The target is a universal stress protein from Haloprofundus.

Target sequence: MKRVIMPVDAEPERLDGQLATLDRLFDRADVEVTVLYVYEEIDSPADEAGKTVIESINENIESLRDAPDTVERAGTRLADDGVEASVLTTVGEPKQAIQDVAEEIDADVILIGNSRRTPVGKAVFGSVTQGIILEGDRPVLVAN

Starting binder: PFFFAETFGRGPVIAFSRRAFKRALREEPPEGETEREYFNRLLSEALERADAVIILPDDVPPYYVIN

Predicted starting complex, target first:
């Protein structure tokens, strides 16, 4: 049984690539997937009044914001495919949250997506992806 | 960078060692290209040739992770 952590964001094409890669590379009976969505914290302003409001928003952010449609879709698609899966949401900075959850579940691999394109079709990888690849100590699988 | 390609499941996968990948970013960028630009180019070029790319910690072969 391989434990895959699959961070998901709002981009449906990134999720489509993650799901296709999972299907190609793993036997569905031999994998369990943690779908992870990270609510990004809102940065606190310097003044005390704004800081108090922002801290309250961050403490309640899951009740104040819906997760993107891709999170439900990932759970539904994995269930329809007979893949053992769970959906986890957390609040924090995405790179650190992904690393922390991967450590907590002892993930065998982090499966990240790759669909962001420039106007000329060139793939662009953000700082979260770069950090996960360069700073982690776990295998990282980058979906096409 | 040190990498290889193998077919796993139904498609080719390109594997990099994390150490080799990081060394390439530091030592091999063409003139006028930053490490971040080179990172994007290396990974994008690998994904043009493969269905996925895997970055492995040292001494872990890809078949320990994927079949």
């Amino acid at each position: 049984m391989k434990r895959v952590i699959m961070p998901v964001d709002a981009e449906p094409e990134r999720l489509d690539g993650q799901l296709a890669t999972l299907d190609r590379l793993f036997d569905r009976a031999d994998v369990e997937v943690t779908v992870l969505y990270v609510y990004e914290e809102i940065d606190s302003p310097a003044d005390e009044a704004g800081k108090t409001v922002i801290e309250s928003i961050n403490e309640n952010i899951e009740s104040l914001r819906d997760a993107p449609d891709t999170v439900e879709r990932a759970g539904t698609r994995l269930a329809d495919d007979g893949v053992e899966a769970s959906v986890l949401t957390t609040v924090g900075e995405p790179k650190q949250a992904i690393q922390d959850v991967a450590e907590e579940i002892d993930a065998d691999v982090i499966l990240i997506g790759n669909s962001r394109r420039t106007p000329v079709g060139k793939a662009v990888f953000g700082s979260v992806t770069q950090g996960i690849i360069l700073e982690g100590d776990r295998p990282v699988l980058v979906a096409n | 960078p040190f990498f290889f390609a193998e077919t796993f499941g139904r498609g080719p996968v390109i594997a990099f060692s994390r150490r080799a990948f990081k060394r390439a970013l530091r030592e091999e960028p063409p003139e006028g290209e930053t490490e971040r630009e080179y990172f994007n180019r290396l990974l994008s070029e690998a994904l043009e040739r493969a269905d996925a790319v895997i970055i492995l910690p040292d001494d872990v072969p890809p078949y320990y992770v994927i079949n």

The site spans the target's strand from Val140 to Ala143, helical patches around Leu25 and Leu134, and a loop bearing Phe125. All structures and binding effects here are computed, and only experiments could confirm them. Each round mutates the working design, the best binder so far, and its mutations are kept only if predicted binding improves.

## Round 1

Q: Would N40Y/V65W hurt the binder's grip on the target?

A: Yes, it is predicted to weaken binding greatly. In the binder's second helix, Tyr40 still rests against target Phe125 but loses asparagine's hydrogen bond to that backbone. Trp65 keeps valine's contacts and adds target Asp108, a charged neighbour that may suit a large ring poorly.

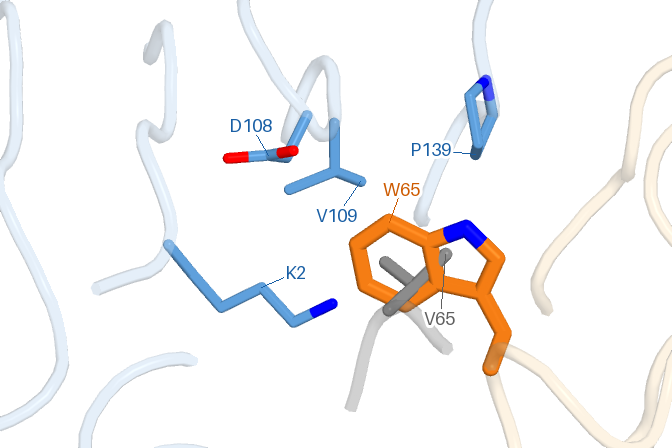
V65W beside target Asp108, Val109 and Pro139, with the old side chain gray, the new one orange and target residues blue. In every panel, a dashed line is a polar contact in that particular model; the description keeps to bonds found in a majority of the models.

## Round 2

Q: Would ordering V13A/F21Y give me a better binder than I have now?

A: No, a worse one is predicted. Shortening the binder's strand residue Val13 removes its contact with target Leu25. Tyr21 meets target Leu134 as phenylalanine does, but brings a polar hydroxyl to a greasy patch.

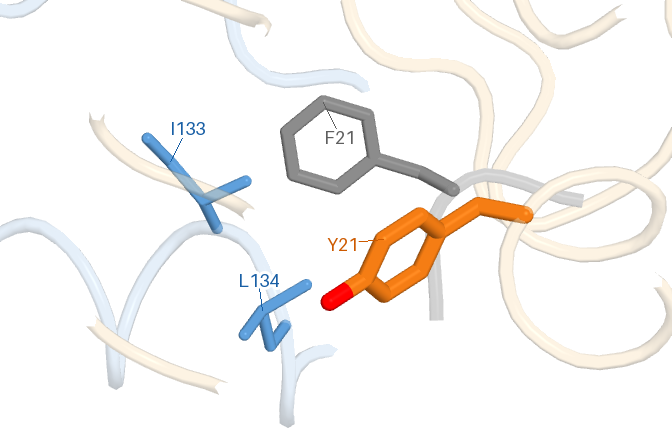
F21Y beside target Ile133 and Leu134.

## Round 3

Q: What does V13E/A52L do to the binder's affinity?

A: It lowers predicted affinity. On the binder's third strand, Leu52 packs against target Leu25 and Leu141, which alanine only grazes. Glu13 trades contact with target Leu25 for a salt bridge to target Arg24. Both replacements of Val13 give up that nonpolar contact, suggesting it matters.

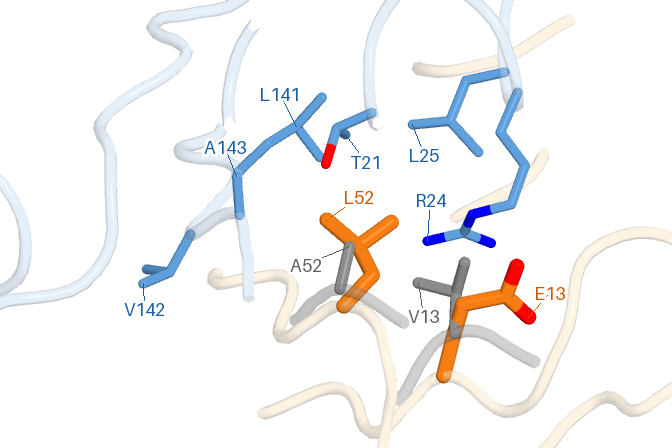
A52L/V13E near target Arg24, Leu25 and Leu141.

## Round 4

Q: How would D51W/V53M/I66M change the binder's engagement with the target?

A: Modelled engagement weakens sharply. Binder positions 51 and 53 keep their backbone hydrogen bonds to target Asn144 and Val142. Flexible Met66, however, loses isoleucine's hold on target Leu25 and Phe26, one plausible cause.

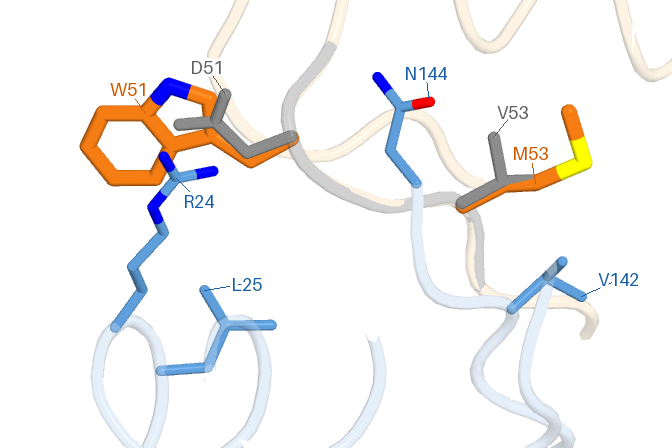
D51W/V53M near target Arg24, Val142 and Asn144.

## Round 5

Q: Would N40L/L47Q/D51L hurt the binder's grip?

A: Yes, predicted binding falls steeply. Binder Leu40 cannot donate asparagine's hydrogen bond to target Phe125 and touches target Gln130 instead. Gln47 bonds to target Ala143's backbone but abandons leucine's packing against Phe125, while Leu51 loses the backbone pairing with target Asn144. The binder seems to loosen around Phe125.

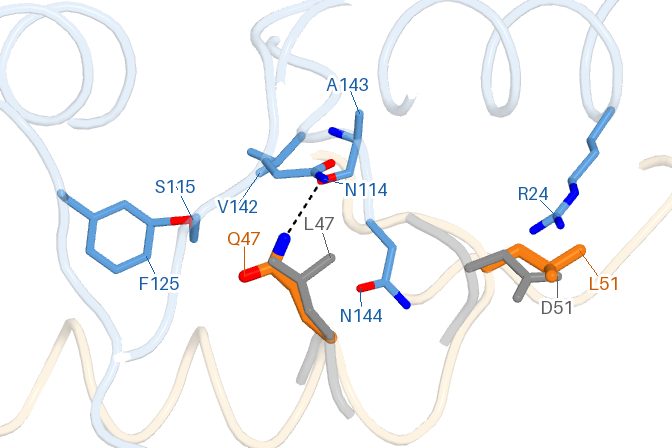
L47Q/D51L near target Arg24, Phe125, Ala143 and Asn144.

## Round 6

Q: Would ordering F21L/Y64E/I66F give me a better binder?

A: Yes, a better binder is predicted. In the binder's last helix, Phe66 keeps target Leu25 and Phe26 and also reaches Leu141, plausibly covering this hydrophobic patch more fully. Binder Leu21 retains contact with target Leu134, and Glu64 retains the backbone bond to target Lys2. No mutation can be credited alone, and all three enter the working design.

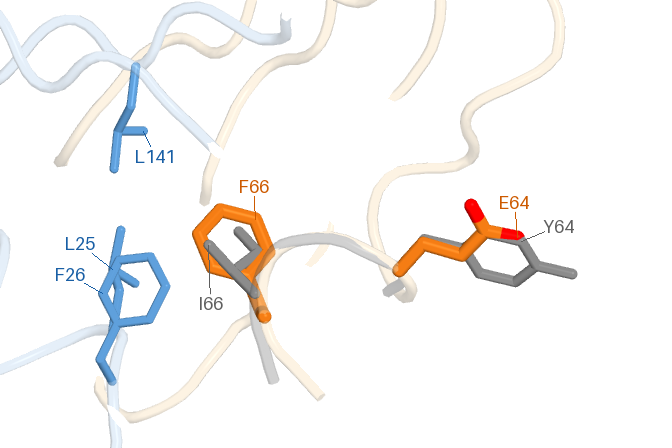
I66F/Y64E, with target Leu25, Phe26 and Leu141.

## Round 7

Q: What does R18Y/K22R/F66L do to affinity?

A: Computed affinity drops. In the binder's first helix, Arg18 hydrogen-bonds to the backbone of target Ile133, Gly136 and Arg138. Tyrosine loses the Gly136 bond, though it packs nearby. Binder Arg22 adds bonds to the target backbone at Leu134 and Gly136, but the smaller Leu66 no longer reaches target Leu141.

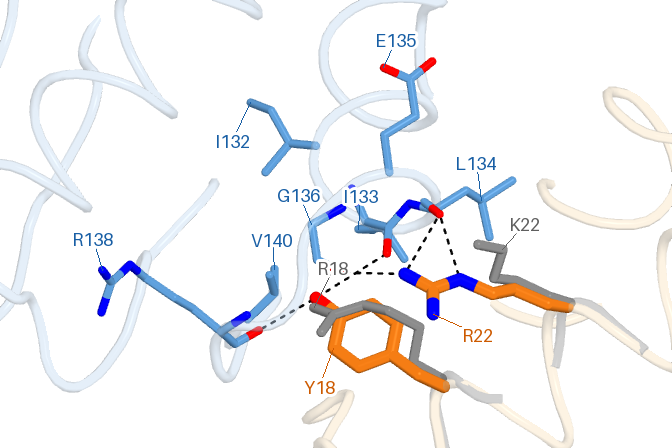
R18Y/K22R near target Ile133, Leu134, Gly136 and Arg138.

## Round 8

Q: How would L43F/A50P/N67Q change engagement?

A: It is expected to weaken. Binder Phe43 adds target Ile133 to its existing contact with Phe125. But loop residue Pro50, which has no backbone NH, loses alanine's bond to target Asn144, and terminal Gln67 loses the backbone bond to target Lys2. These losses may outweigh the added packing.

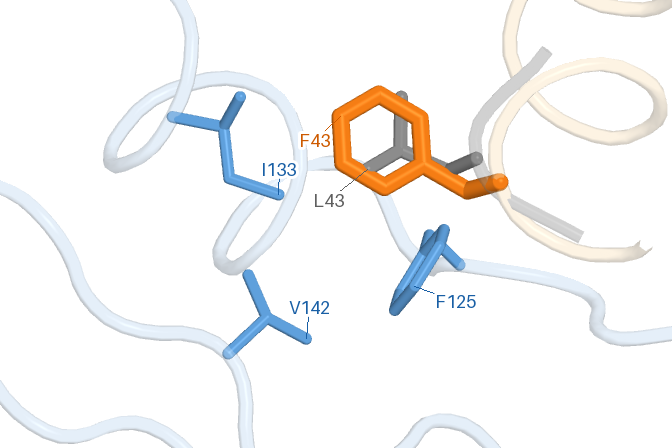
L43F beside target Phe125, Ile133 and Val142.

## Round 9

Q: Would R18K/F66V/N67I hurt the binder's grip?

A: Yes, weaker binding is predicted. Binder Lys18 keeps the positive charge, but of arginine's backbone partners it retains only target Gly136. Val66 falls away from the target, and Ile67 takes over Leu25 and Phe26 without reaching Leu141.

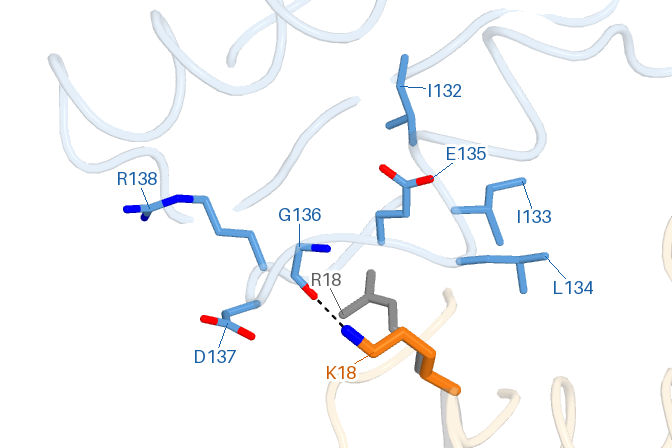
R18K near target Ile133, Leu134, Gly136 and Arg138.

## Round 10

Q: Would ordering R18E/P57R give me a better binder?

A: No, it is modelled as worse. Binder Glu18 cannot donate hydrogen bonds to backbone carbonyls and nearly leaves the interface. Arg57, just past the binder's third strand, picks up bonds to target Ile132, Ile133 and Arg138 but loses proline's contact with target Pro139. Supplying arginine from this position apparently does not compensate.

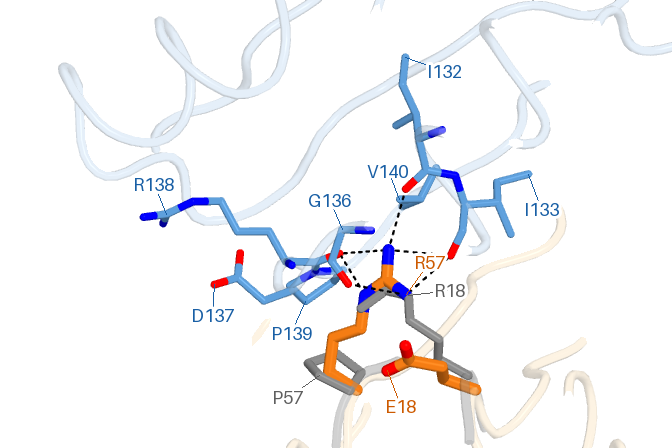
P57R/R18E near target Ile132, Ile133, Arg138 and Pro139.

## Round 11

Q: What does E28Q/I55V do to affinity?

A: Nothing meaningful; predicted affinity holds steady. Binder loop position 28 has no lasting target contact either way. Val55, branched and strand-friendly like isoleucine, preserves the packing against target Ile133 and the backbone pairing with target Val140. The working design stays unchanged.

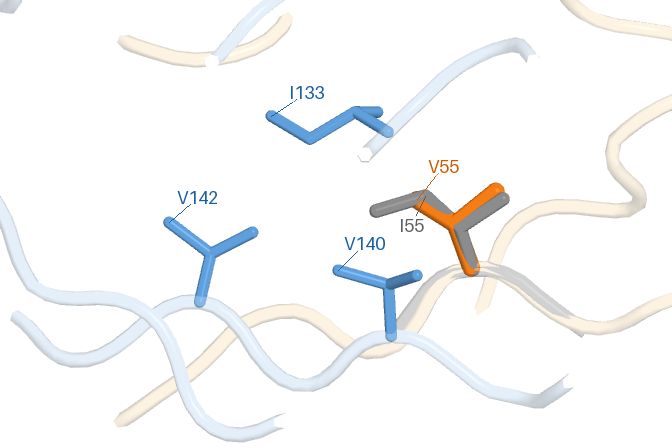
I55V beside target Ile133, Val140 and Val142.

## Round 12

Q: How would N40H/F66Y change engagement?

A: Predicted engagement weakens. Binder His40 keeps the hydrogen bond to target Phe125 and adds packing there and at Val124. Tyr66 holds target Leu25 and Phe26 but loses Leu141, perhaps because its hydroxyl fits poorly among nonpolar side chains.

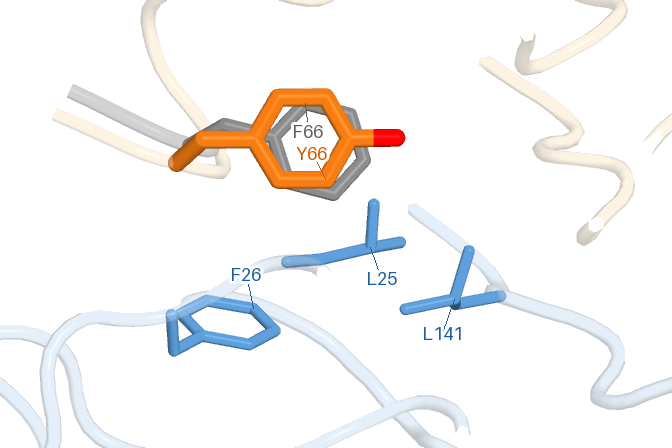
F66Y beside target Leu25, Phe26 and Leu141.

## Round 13

Q: Would P12L/K22R hurt the binder's grip?

A: No, it is predicted to improve it. Binder Arg22 packs against target Leu134 as lysine does and adds a hydrogen bond to its backbone. Position 12 makes no lasting target contact, though replacing proline could steady its strand. Both mutations join the working design, their contributions unresolved. K22R also appears in round 7, where its companions may mask a benefit.

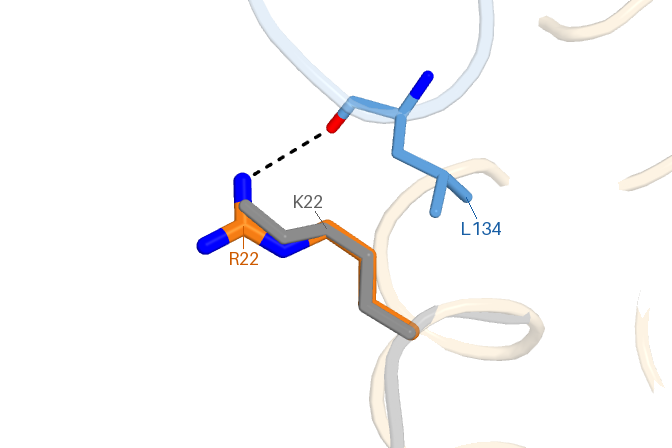
K22R beside target Leu134.

## Round 14

Q: Would ordering I54F/N67E give me a better binder?

A: No, a much worse one is predicted. Binder Phe54 extends isoleucine's contact with target Leu141 to Pro139 and Val140, while position 67 only brushes target Lys2 before and after. The contacts do not explain so large a drop.

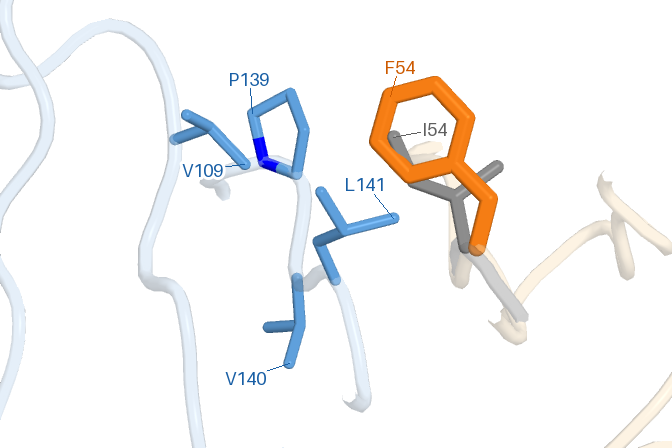
I54F beside target Pro139, Val140 and Leu141.

## Round 15

Q: What does F39Y/A50T/A52M do to affinity?

A: It lowers predicted affinity drastically. In the working design, binder Phe39 sits among target Phe125, Gln130, Ile133 and Leu134, Ala50 bonds through its backbone to target Asn144, and Ala52 skims target Leu25 and Leu141. The larger replacements might crowd the interface, but the variant has no reliable modelled placement, so its contacts are unknown.

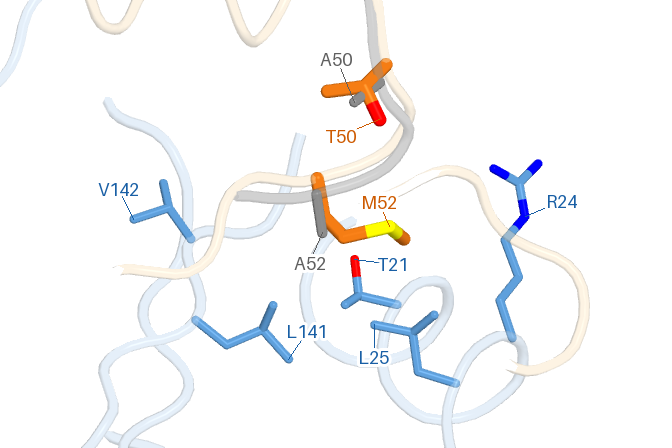
A52M/A50T, with target Arg24, Leu25 and Leu141.

## Round 16

Q: How would G9A/S44P change engagement?

A: It weakens in the model. Pro44 loses serine's hydrogen bond to target Ala123's backbone and may strain the binder's second helix. Binder position 9 hardly meets the target either way, but neighbouring Arg10 loses its backbone pairing with target Arg24.

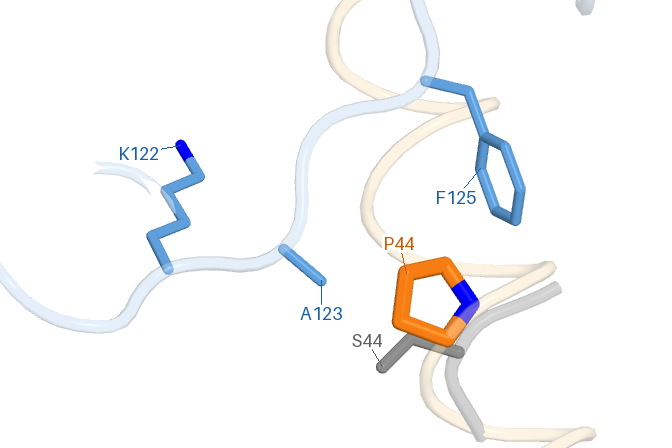
S44P beside target Lys122, Ala123 and Phe125.

## Round 17

Q: Would F39L/E48D hurt the binder's grip?

A: No, predicted binding holds about steady. Binder Leu39 keeps target Gln130 and Leu134 while releasing Phe125 and Ile133, and Asp48 switches its salt bridge from target Lys122 to Arg117. This helix face seems to tolerate the pair, but neither mutation is kept.

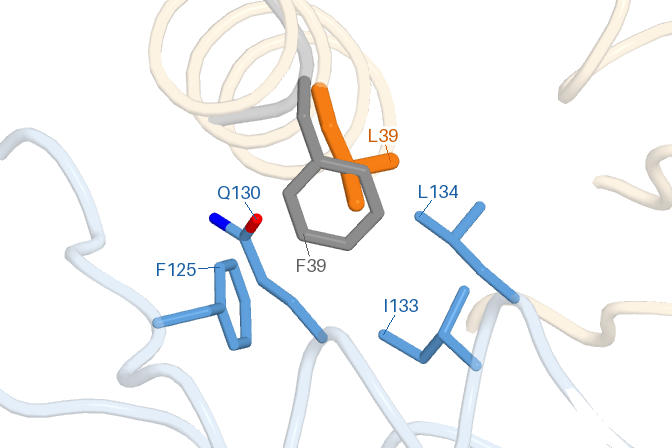
F39L near target Phe125, Gln130, Ile133 and Leu134.

## What the target wants

The best design comes from round 13 and carries P12L/F21L/K22R/Y64E/I66F. It is predicted to bind far better than the start, with a confidently modelled interface.

Final binder: PFFFAETFGRGLVIAFSRRALRRALREEPPEGETEREYFNRLLSEALERADAVIILPDDVPPYEVFN

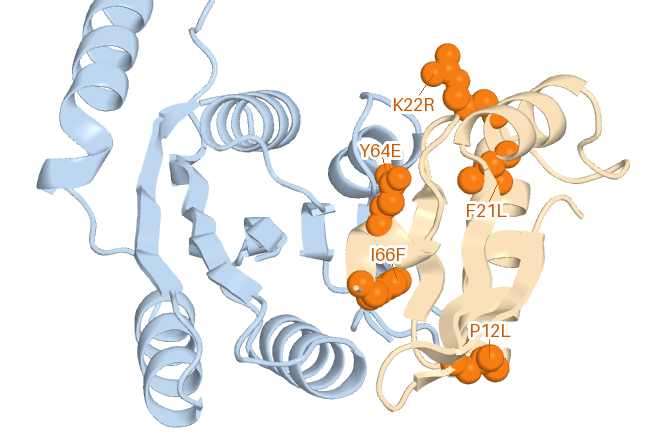
The final complex, with the target pale blue, the binder pale orange and side chains that differ from the start as orange spheres.

The predictions favor a binder strand that pairs with target Val140 and Val142 through positions 53 and 55, flanked by nonpolar packing. Around target Leu25, they favor valine at binder position 13 and phenylalanine at 66, the only residue tried there that also reaches target Leu141. Near target Leu134, they favor arginines at binder positions 18 and 22 to bond with the backbone, supported by nonpolar residues at 21, 25 and 39. Along the target's Phe125 loop, the favored binder has small hydrogen-bond donors, Asn40 and Ser44, beside Leu43 and Leu47.

Conservative changes at binder positions 39, 48 and 55 can be tolerated. The predictions discourage prolines at 44 and 50, hydroxyl-bearing rings at 21, 39 and 66, and added bulk at 52, 54 and 65. Because every round combines mutations, these preferences remain inferences, and extra contacts alone do not ensure better predicted binding.